Engineer: The target is UPF0235 protein A2X94_16860, from unclassified Bdellovibrionales: MSADATSAWISEVSGGVIVRILVQPKASRTEVMGPHGEPARLKIRVAAPPVDGAANEELLRFLKKQLKLPISQLVIVRGDSSKMKDVLCSGASLNQVLQALSSGR

The starting nanobody, numbered sequentially, is: QVQLVESGGGLVQPGGSLRLSCAASGSDVRRFAPGWYRQAPGEQRESVASMDYYDIIKYADSVKGRFTISRDNAKNTVALQMNSLKPEDTAVYYCHAEIPAGYGAKDYWGQGTQVTVSS

A model of the two together, with the target as the first chain:
Amino acid sequence: MSADATSAWISEVSGGVIVRILVQPKASRTEVMGPHGEPARLKIRVAAPPVDGAANEELLRFLKKQLKLPISQLVIVRGDSSKMKDVLCSGASLNQVLQALSSGR
Amino acid sequence: QVQLVESGGGLVQPGGSLRLSCAASGSDVRRFAPGWYRQAPGEQRESVASMDYYDIIKYADSVKGRFTISRDNAKNTVALQMNSLKPEDTAVYYCHAEIPAGYGAKDYWGQGTQVTVSS
Repeated sequence: MSADATSAWISEVSGGVIVRILVQPKASRTEVMGPHGEPARLKIRVAAPPVDGAANEELLRFLKKQLKLPISQLVIVRGDSSKMKDVLCSGASLNQVLQALSSGR
Repeated sequence: QVQLVESGGGLVQPGGSLRLSCAASGSDVRRFAPGWYRQAPGEQRESVASMDYYDIIKYADSVKGRFTISRDNAKNTVALQMNSLKPEDTAVYYCHAEIPAGYGAKDYWGQGTQVTVSS
């Protein structure tokens, strides 16, 4: 729990990095809120209605900008119809994703 | 266009071994959640071995300890090593991949390769 809590929302895998996200739709703007829950997921407010297609598109658009990756390298691999979504960042490194999505700098 | 092509099937004696290979084109095998399925005549297609996006591997109980799924990233292939083969392993074996496609995922299947285990 302890070590996993600080890294629970991100995993290195053979294809890149998976980010475990908790989506909060109906936001005024899309933004990272930080780790939330146990086990922790990265909470992201999403400026889209609570319709899965719209929220998924806005989430991926946001991640594309934050990570500076092409959209083809960002895919929802689990939770397509759920607020709990796992996103694969193909070819990304752990540090790249941590730096881009961690708050406070 | 993603394509999956199996090879390595054939006739083998009980207790023998075969190595199936699945060559992928049109996408990187590192992005796959690959699997091997089999179908005997008159049966439903069943999962034999799979690997998820977290690289976690699952096997059907009937093949545990005998079969091994793996990737070869350099050759862009997925393999199934089948040891200690039994007559009940006789089936057409299919390579399968779930491949993320931006706003969703798609399932891809090979054409299958026959494995026959017989005296």

Analyst: Every structure and binding effect here comes from prediction, not measurement.

Engineer: The first trial is Asp52Ser in the binder's CDR2, where the aspartate grazes the target's Arg78. Is predicted binding weaker or stronger?

Analyst: Weaker, and the serine variant has no reliable placement. Even with so little contact, the aspartate's negative charge may help attract Arg78.

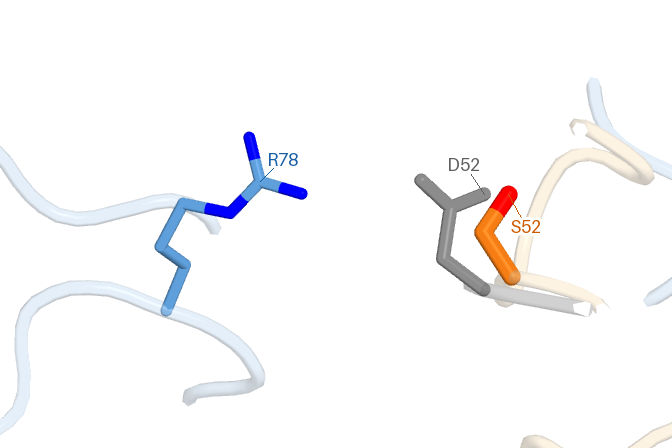
Asp52Ser overlaid on the earlier pose near Arg78, with the old side chain gray, the new one orange and target residues blue. In every panel, a dashed line is a polar contact in that particular model; the text follows the consensus of the predictions, so the two can differ.

Engineer: Binder Tyr54 rests against the target's Ile18 and Arg78 and hydrogen-bonds to Asp86. Is Tyr54Phe favourable or unfavourable?

Analyst: Unfavourable for predicted binding, with an uncertain pose. Phenylalanine keeps the ring but lacks the hydroxyl, so the bond to Asp86 probably matters.

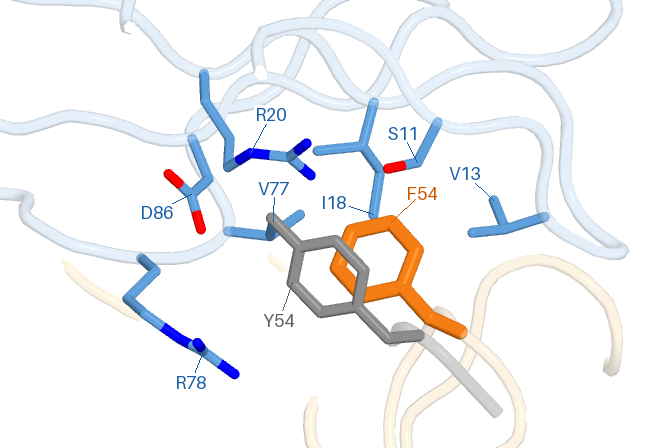
Tyr54Phe overlaid on the earlier pose, with target Ile18, Arg78 and Asp86.

Engineer: Next door, Tyr53 lies against the target's Val77. Is Tyr53Arg likely to gain or lose affinity?

Analyst: Likely to lose it, and no dependable complex emerges. A flexible, charged side chain is presumably a poor partner for a nonpolar valine.

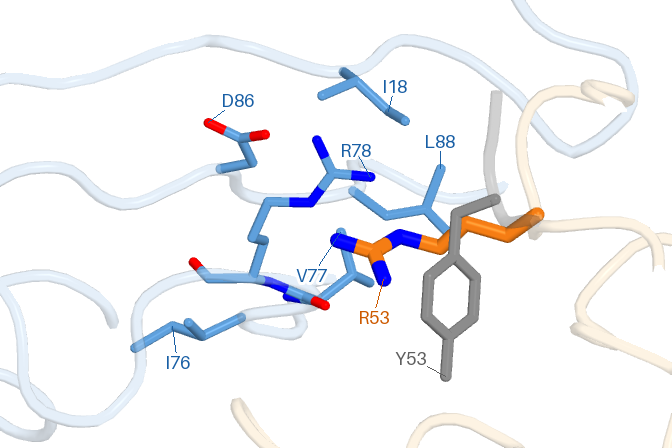
Tyr53Arg overlaid on the earlier pose, with target Ile18, Val77 and Leu88.

Engineer: Does Tyr53Leu, at that same contact with Val77, help or harm?

Analyst: It harms predicted binding and leaves the pose unresolved. Leucine is hydrophobic, so that property alone seems insufficient.

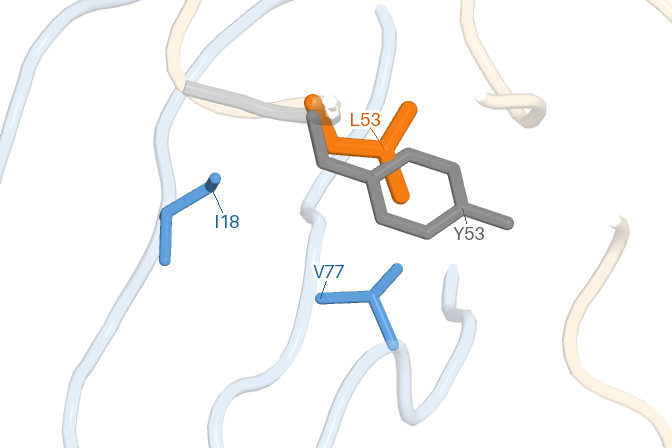
Tyr53Leu beside target Ile18 and Val77.

Engineer: Does Tyr53Ile, putting another branched side chain by Val77, improve recognition?

Analyst: No, predicted recognition worsens, again without a trustworthy pose. Both aliphatic replacements may lack the reach and flat face of a ring.

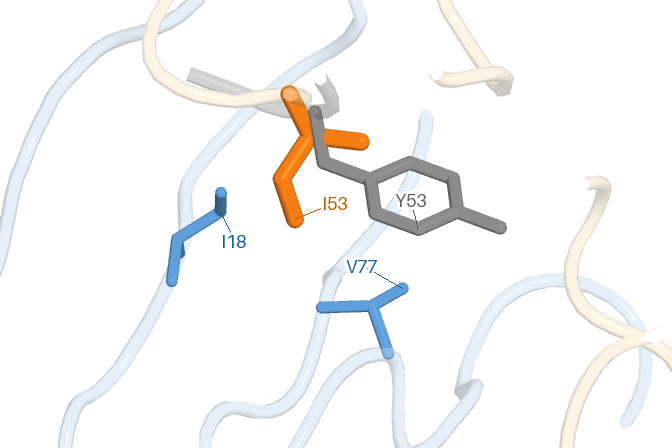
Tyr53Ile beside target Ile18 and Val77.

Engineer: Binder Asp55 hydrogen-bonds to the target's Ser14, at both its backbone and its side chain. Weaker or stronger with Asp55Asn?

Analyst: Weaker in the prediction, with no settled placement. Asparagine is similar in size but neutral, and probably accepts those hydrogen bonds less well.

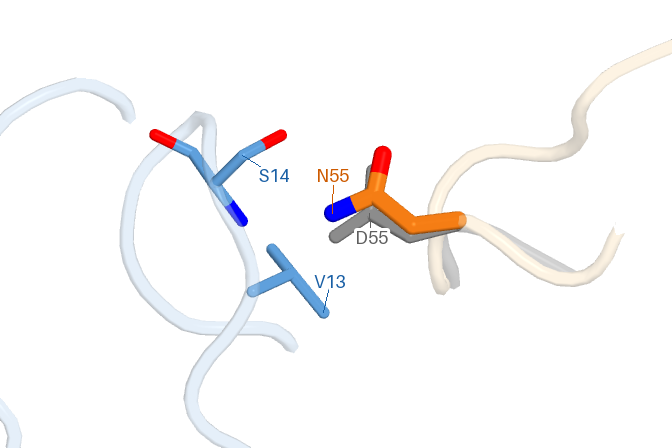
Asp55Asn overlaid on the earlier pose, with target Val13 and Ser14.

Engineer: Back at the tyrosine facing Val77, is Tyr53Phe favourable or unfavourable?

Analyst: Favourable for predicted binding, so it becomes the working design. Phe53 keeps Val77 and also reaches the target's Leu88. Elsewhere, binder Arg31 gains a hydrogen bond to Ser90, Tyr54 settles against Asp86 and Asp55 against Ser14, while Tyr103 loses contact with Glu57. A ring without a hydroxyl seems to suit this nonpolar patch.

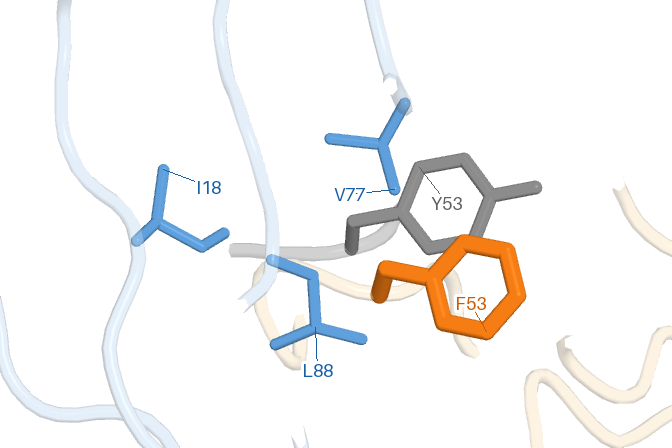
Tyr53Phe among target Ile18, Val77 and Leu88.

Engineer: Binder Tyr54 now touches Ile18, Val77 and Asp86, still hydrogen-bonding to the last. Is Tyr54Lys likely to gain or lose affinity?

Analyst: Likely to lose a great deal, and the pose becomes unreliable. Lysine could in principle pair with Asp86, but this site appears to need both ring and hydroxyl.

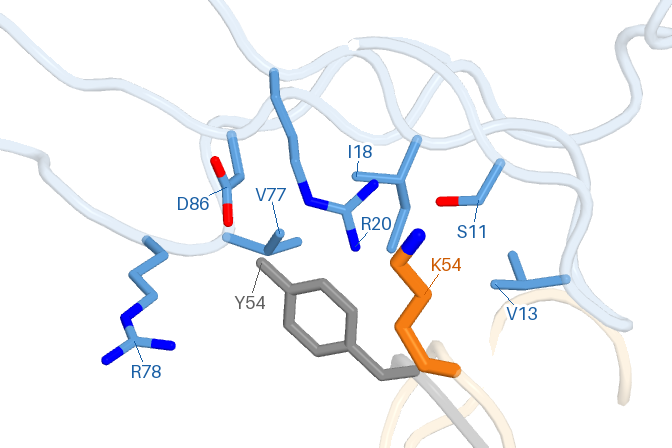
Tyr54Lys overlaid on the earlier pose, with target Ile18, Val77 and Asp86.

Engineer: In the binder's CDR3, Gly104 only brushes the target's Val75. Does Gly104Tyr help or harm?

Analyst: It helps predicted binding greatly and joins Phe53 in the working design. Tyr104 hydrogen-bonds to the target's Asn56 and lies against Ile76 and Asp80. Binder Tyr103 regains Glu57 and forms a backbone-to-backbone hydrogen bond with Ile76, while Tyr54 reaches Ser11. The ring probably fills unused space and steadies the loop along the target's strand.

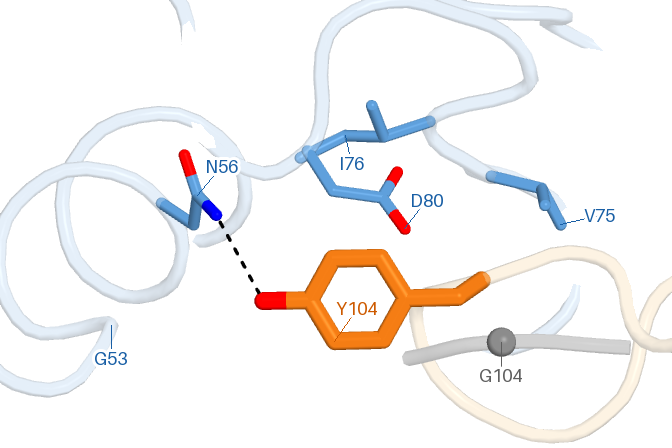
Gly104Tyr with target Asn56, Val75, Ile76 and Asp80.

Engineer: In this design, Asp55 sits snugly against Ser14 and retains its hydrogen bonds. Does Asp55Asn improve recognition here?

Analyst: No, predicted recognition worsens sharply. Asn55 still hydrogen-bonds to Ser14 but loses the backbone bond and the close fit. The carboxylate seems important even with the added CDR3 contacts.

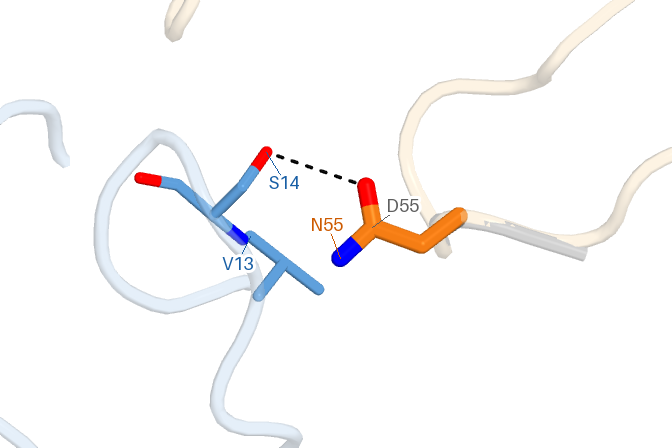
Asp55Asn beside target Val13 and Ser14.

Engineer: Binder Ala105 makes glancing contact with the target's Val75 and Ile76. Weaker or stronger with Ala105Asp?

Analyst: Much weaker by prediction, with no credible pose. A charge beside those nonpolar residues may lose its surrounding water without finding a partner.

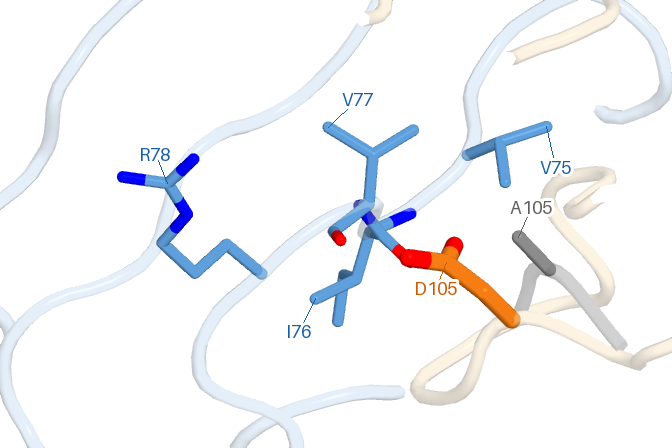
Ala105Asp overlaid on the earlier pose, along target Val75 to Arg78.

Engineer: In CDR1, binder Arg31 hydrogen-bonds to the target's Ser90 and the backbone of Ser72. Is Arg31Phe favourable or unfavourable?

Analyst: Unfavourable for predicted binding. Phe31 leans on Gly15 and Ser90 but makes neither bond, and neighbouring Arg30 loses its backbone bonds to Ser14 and Gly15. The new packing apparently cannot repay those losses.

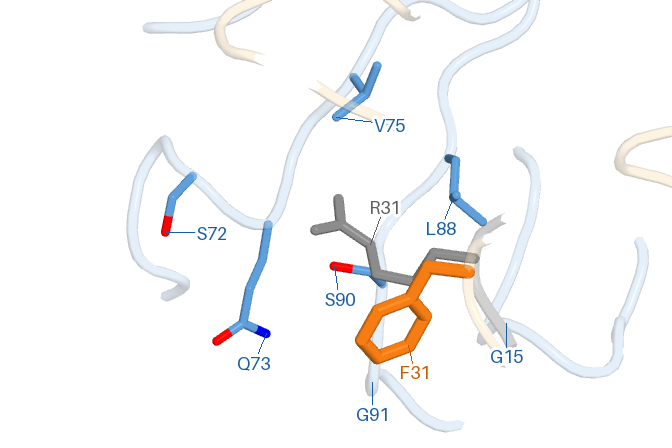
Arg31Phe with target Gly15, Ser72 and Ser90.

Engineer: Binder Phe53 currently rests on Val77. Is Phe53Asn likely to gain or lose affinity?

Analyst: Likely to lose it heavily, with the placement in doubt. A short polar amide would cover the valine poorly, consistent with an aromatic preference here.

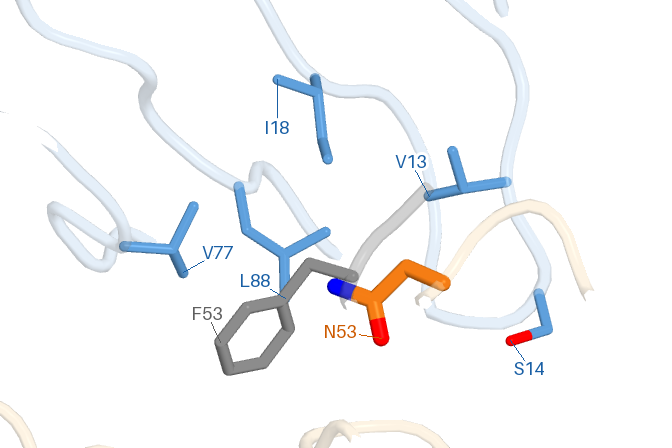
Phe53Asn overlaid on the earlier pose, with target Ile18, Val77 and Leu88.

Engineer: Binder Arg30 uses its backbone to hydrogen-bond with the target's Ser14 and the backbone of Gly15. Does Arg30Thr help or harm?

Analyst: It harms predicted binding considerably. Thr30 merely skims those residues, and Tyr54 loses Ser11. Threonine's branching might disturb the local backbone, though that may not be the whole cause.

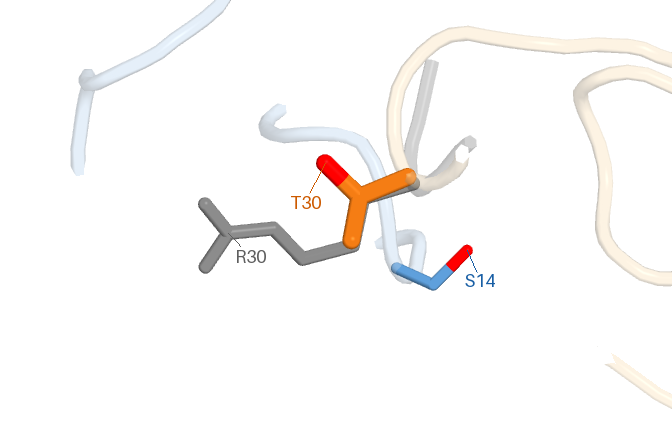
Arg30Thr near target Ser14.

Engineer: Binder Tyr104 bonds to Asn56 and contacts Ile76 and Asp80. Does Tyr104Ser improve recognition?

Analyst: No, predicted recognition worsens. Ser104 only grazes Val75 and Ile76, and Tyr103 loses Glu57. The hydroxyl probably needs the ring to carry it as far as Asn56.

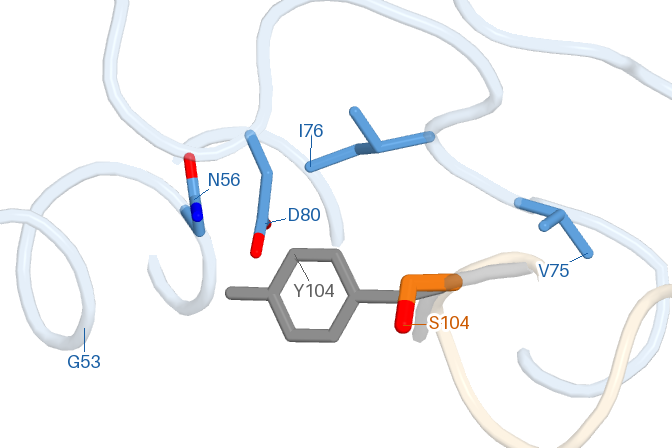
Tyr104Ser with target Asn56, Val75, Ile76 and Asp80.

Engineer: Returning to Arg30 and its backbone bonds with Ser14 and Gly15, weaker or stronger with Arg30Lys?

Analyst: Predicted to be much weaker. Lys30 retains those bonds and the positive charge, so the contacts don't explain the drop.

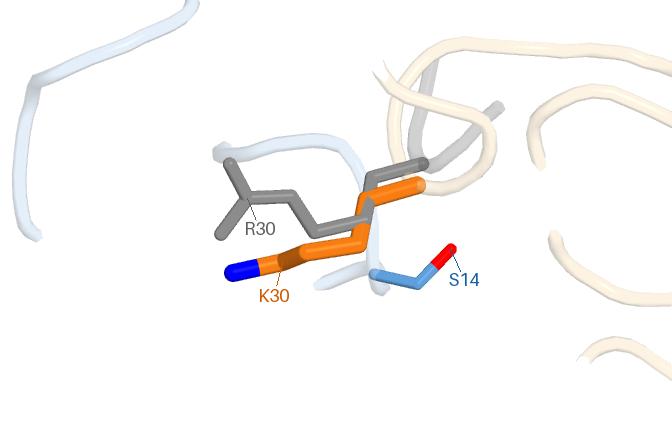
Arg30Lys near target Ser14.

Engineer: At Arg31, which links the target's Ser72 and Ser90, is Arg31His favourable or unfavourable?

Analyst: Strongly unfavourable for predicted binding. His31 bonds to Ser90 and the backbone of Gly15, but not Ser72. Arg30's backbone bonds disappear, as does Tyr54's contact with Ser11. Both rings tried here disrupt Arg30, suggesting that arginine's long reach helps position CDR1.

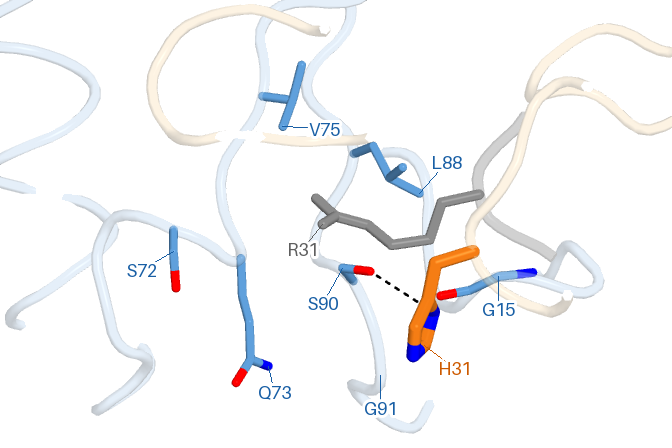
Arg31His with target Gly15, Ser72 and Ser90.

Engineer: Is Tyr104Asn, replacing the ring that meets Asn56, Ile76 and Asp80, likely to gain or lose affinity?

Analyst: Likely to lose substantially. Asn104 hydrogen-bonds to Asp80, binder Asp52 gains a salt bridge with Arg78, and Tyr54 also touches Arg78. However, position 104 gives up Asn56 and its packing against Ile76, and Tyr103 loses Glu57. The new interactions apparently cannot replace the tyrosine.

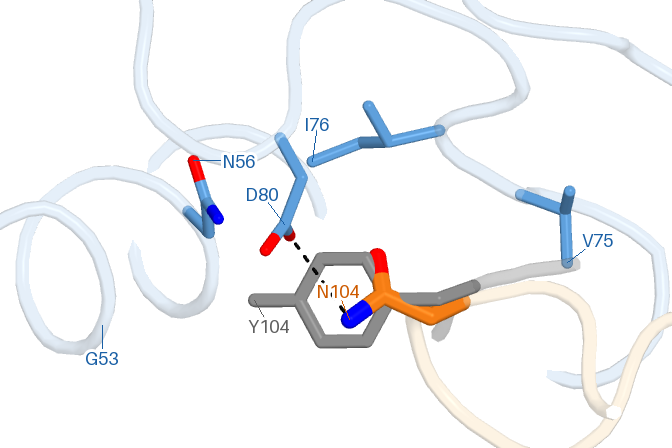
Tyr104Asn with target Asn56, Ile76 and Asp80.

Engineer: Which design is best overall?

Analyst: Tyr53Phe + Gly104Tyr, which has a confidently modelled interface and far better predicted binding than the start. Its sequence is: QVQLVESGGGLVQPGGSLRLSCAASGSDVRRFAPGWYRQAPGEQRESVASMDFYDIIKYADSVKGRFTISRDNAKNTVALQMNSLKPEDTAVYYCHAEIPAGYYAKDYWGQGTQVTVSS

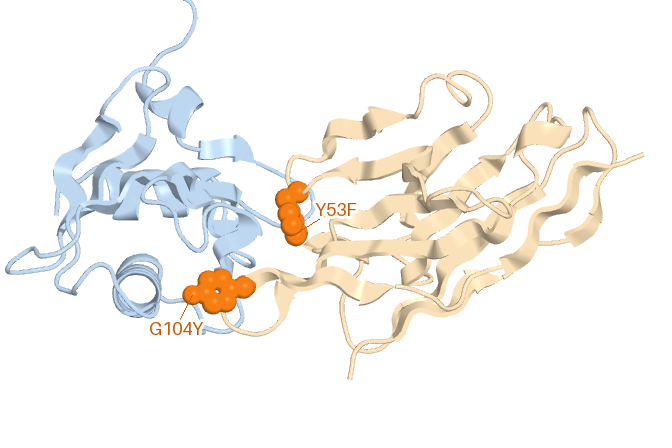
The final complex, target pale blue and binder pale orange, with the substituted side chains as orange spheres.

Engineer: What does this target want from a binder?

Analyst: The predictions favour aromatic side chains matched to their surroundings. Binder position 53 does best with phenylalanine against the target's Val77. Position 54 wants tyrosine, covering Ile18 and bonding to Asp86. Position 104 also wants tyrosine, contacting Ile76 and Asp80 while bonding to Asn56.

They also favour keeping Asp55 at the target's Ser14, Arg30 beside Ser14 and Gly15, Arg31 between Ser72 and Ser90, and Asp52 near Arg78. Binder Pro100 against Val75, Tyr103 against Glu57 and Leu60, and framework Arg71 at Ser14 complete the interface, though no trial varies them.

The predictions argue against aliphatic, charged or small polar residues at 53, short polar ones at 104, aspartate at 105 and rings at 31. Even the conservative Tyr54Phe, Asp55Asn and Arg30Lys are expected to weaken binding.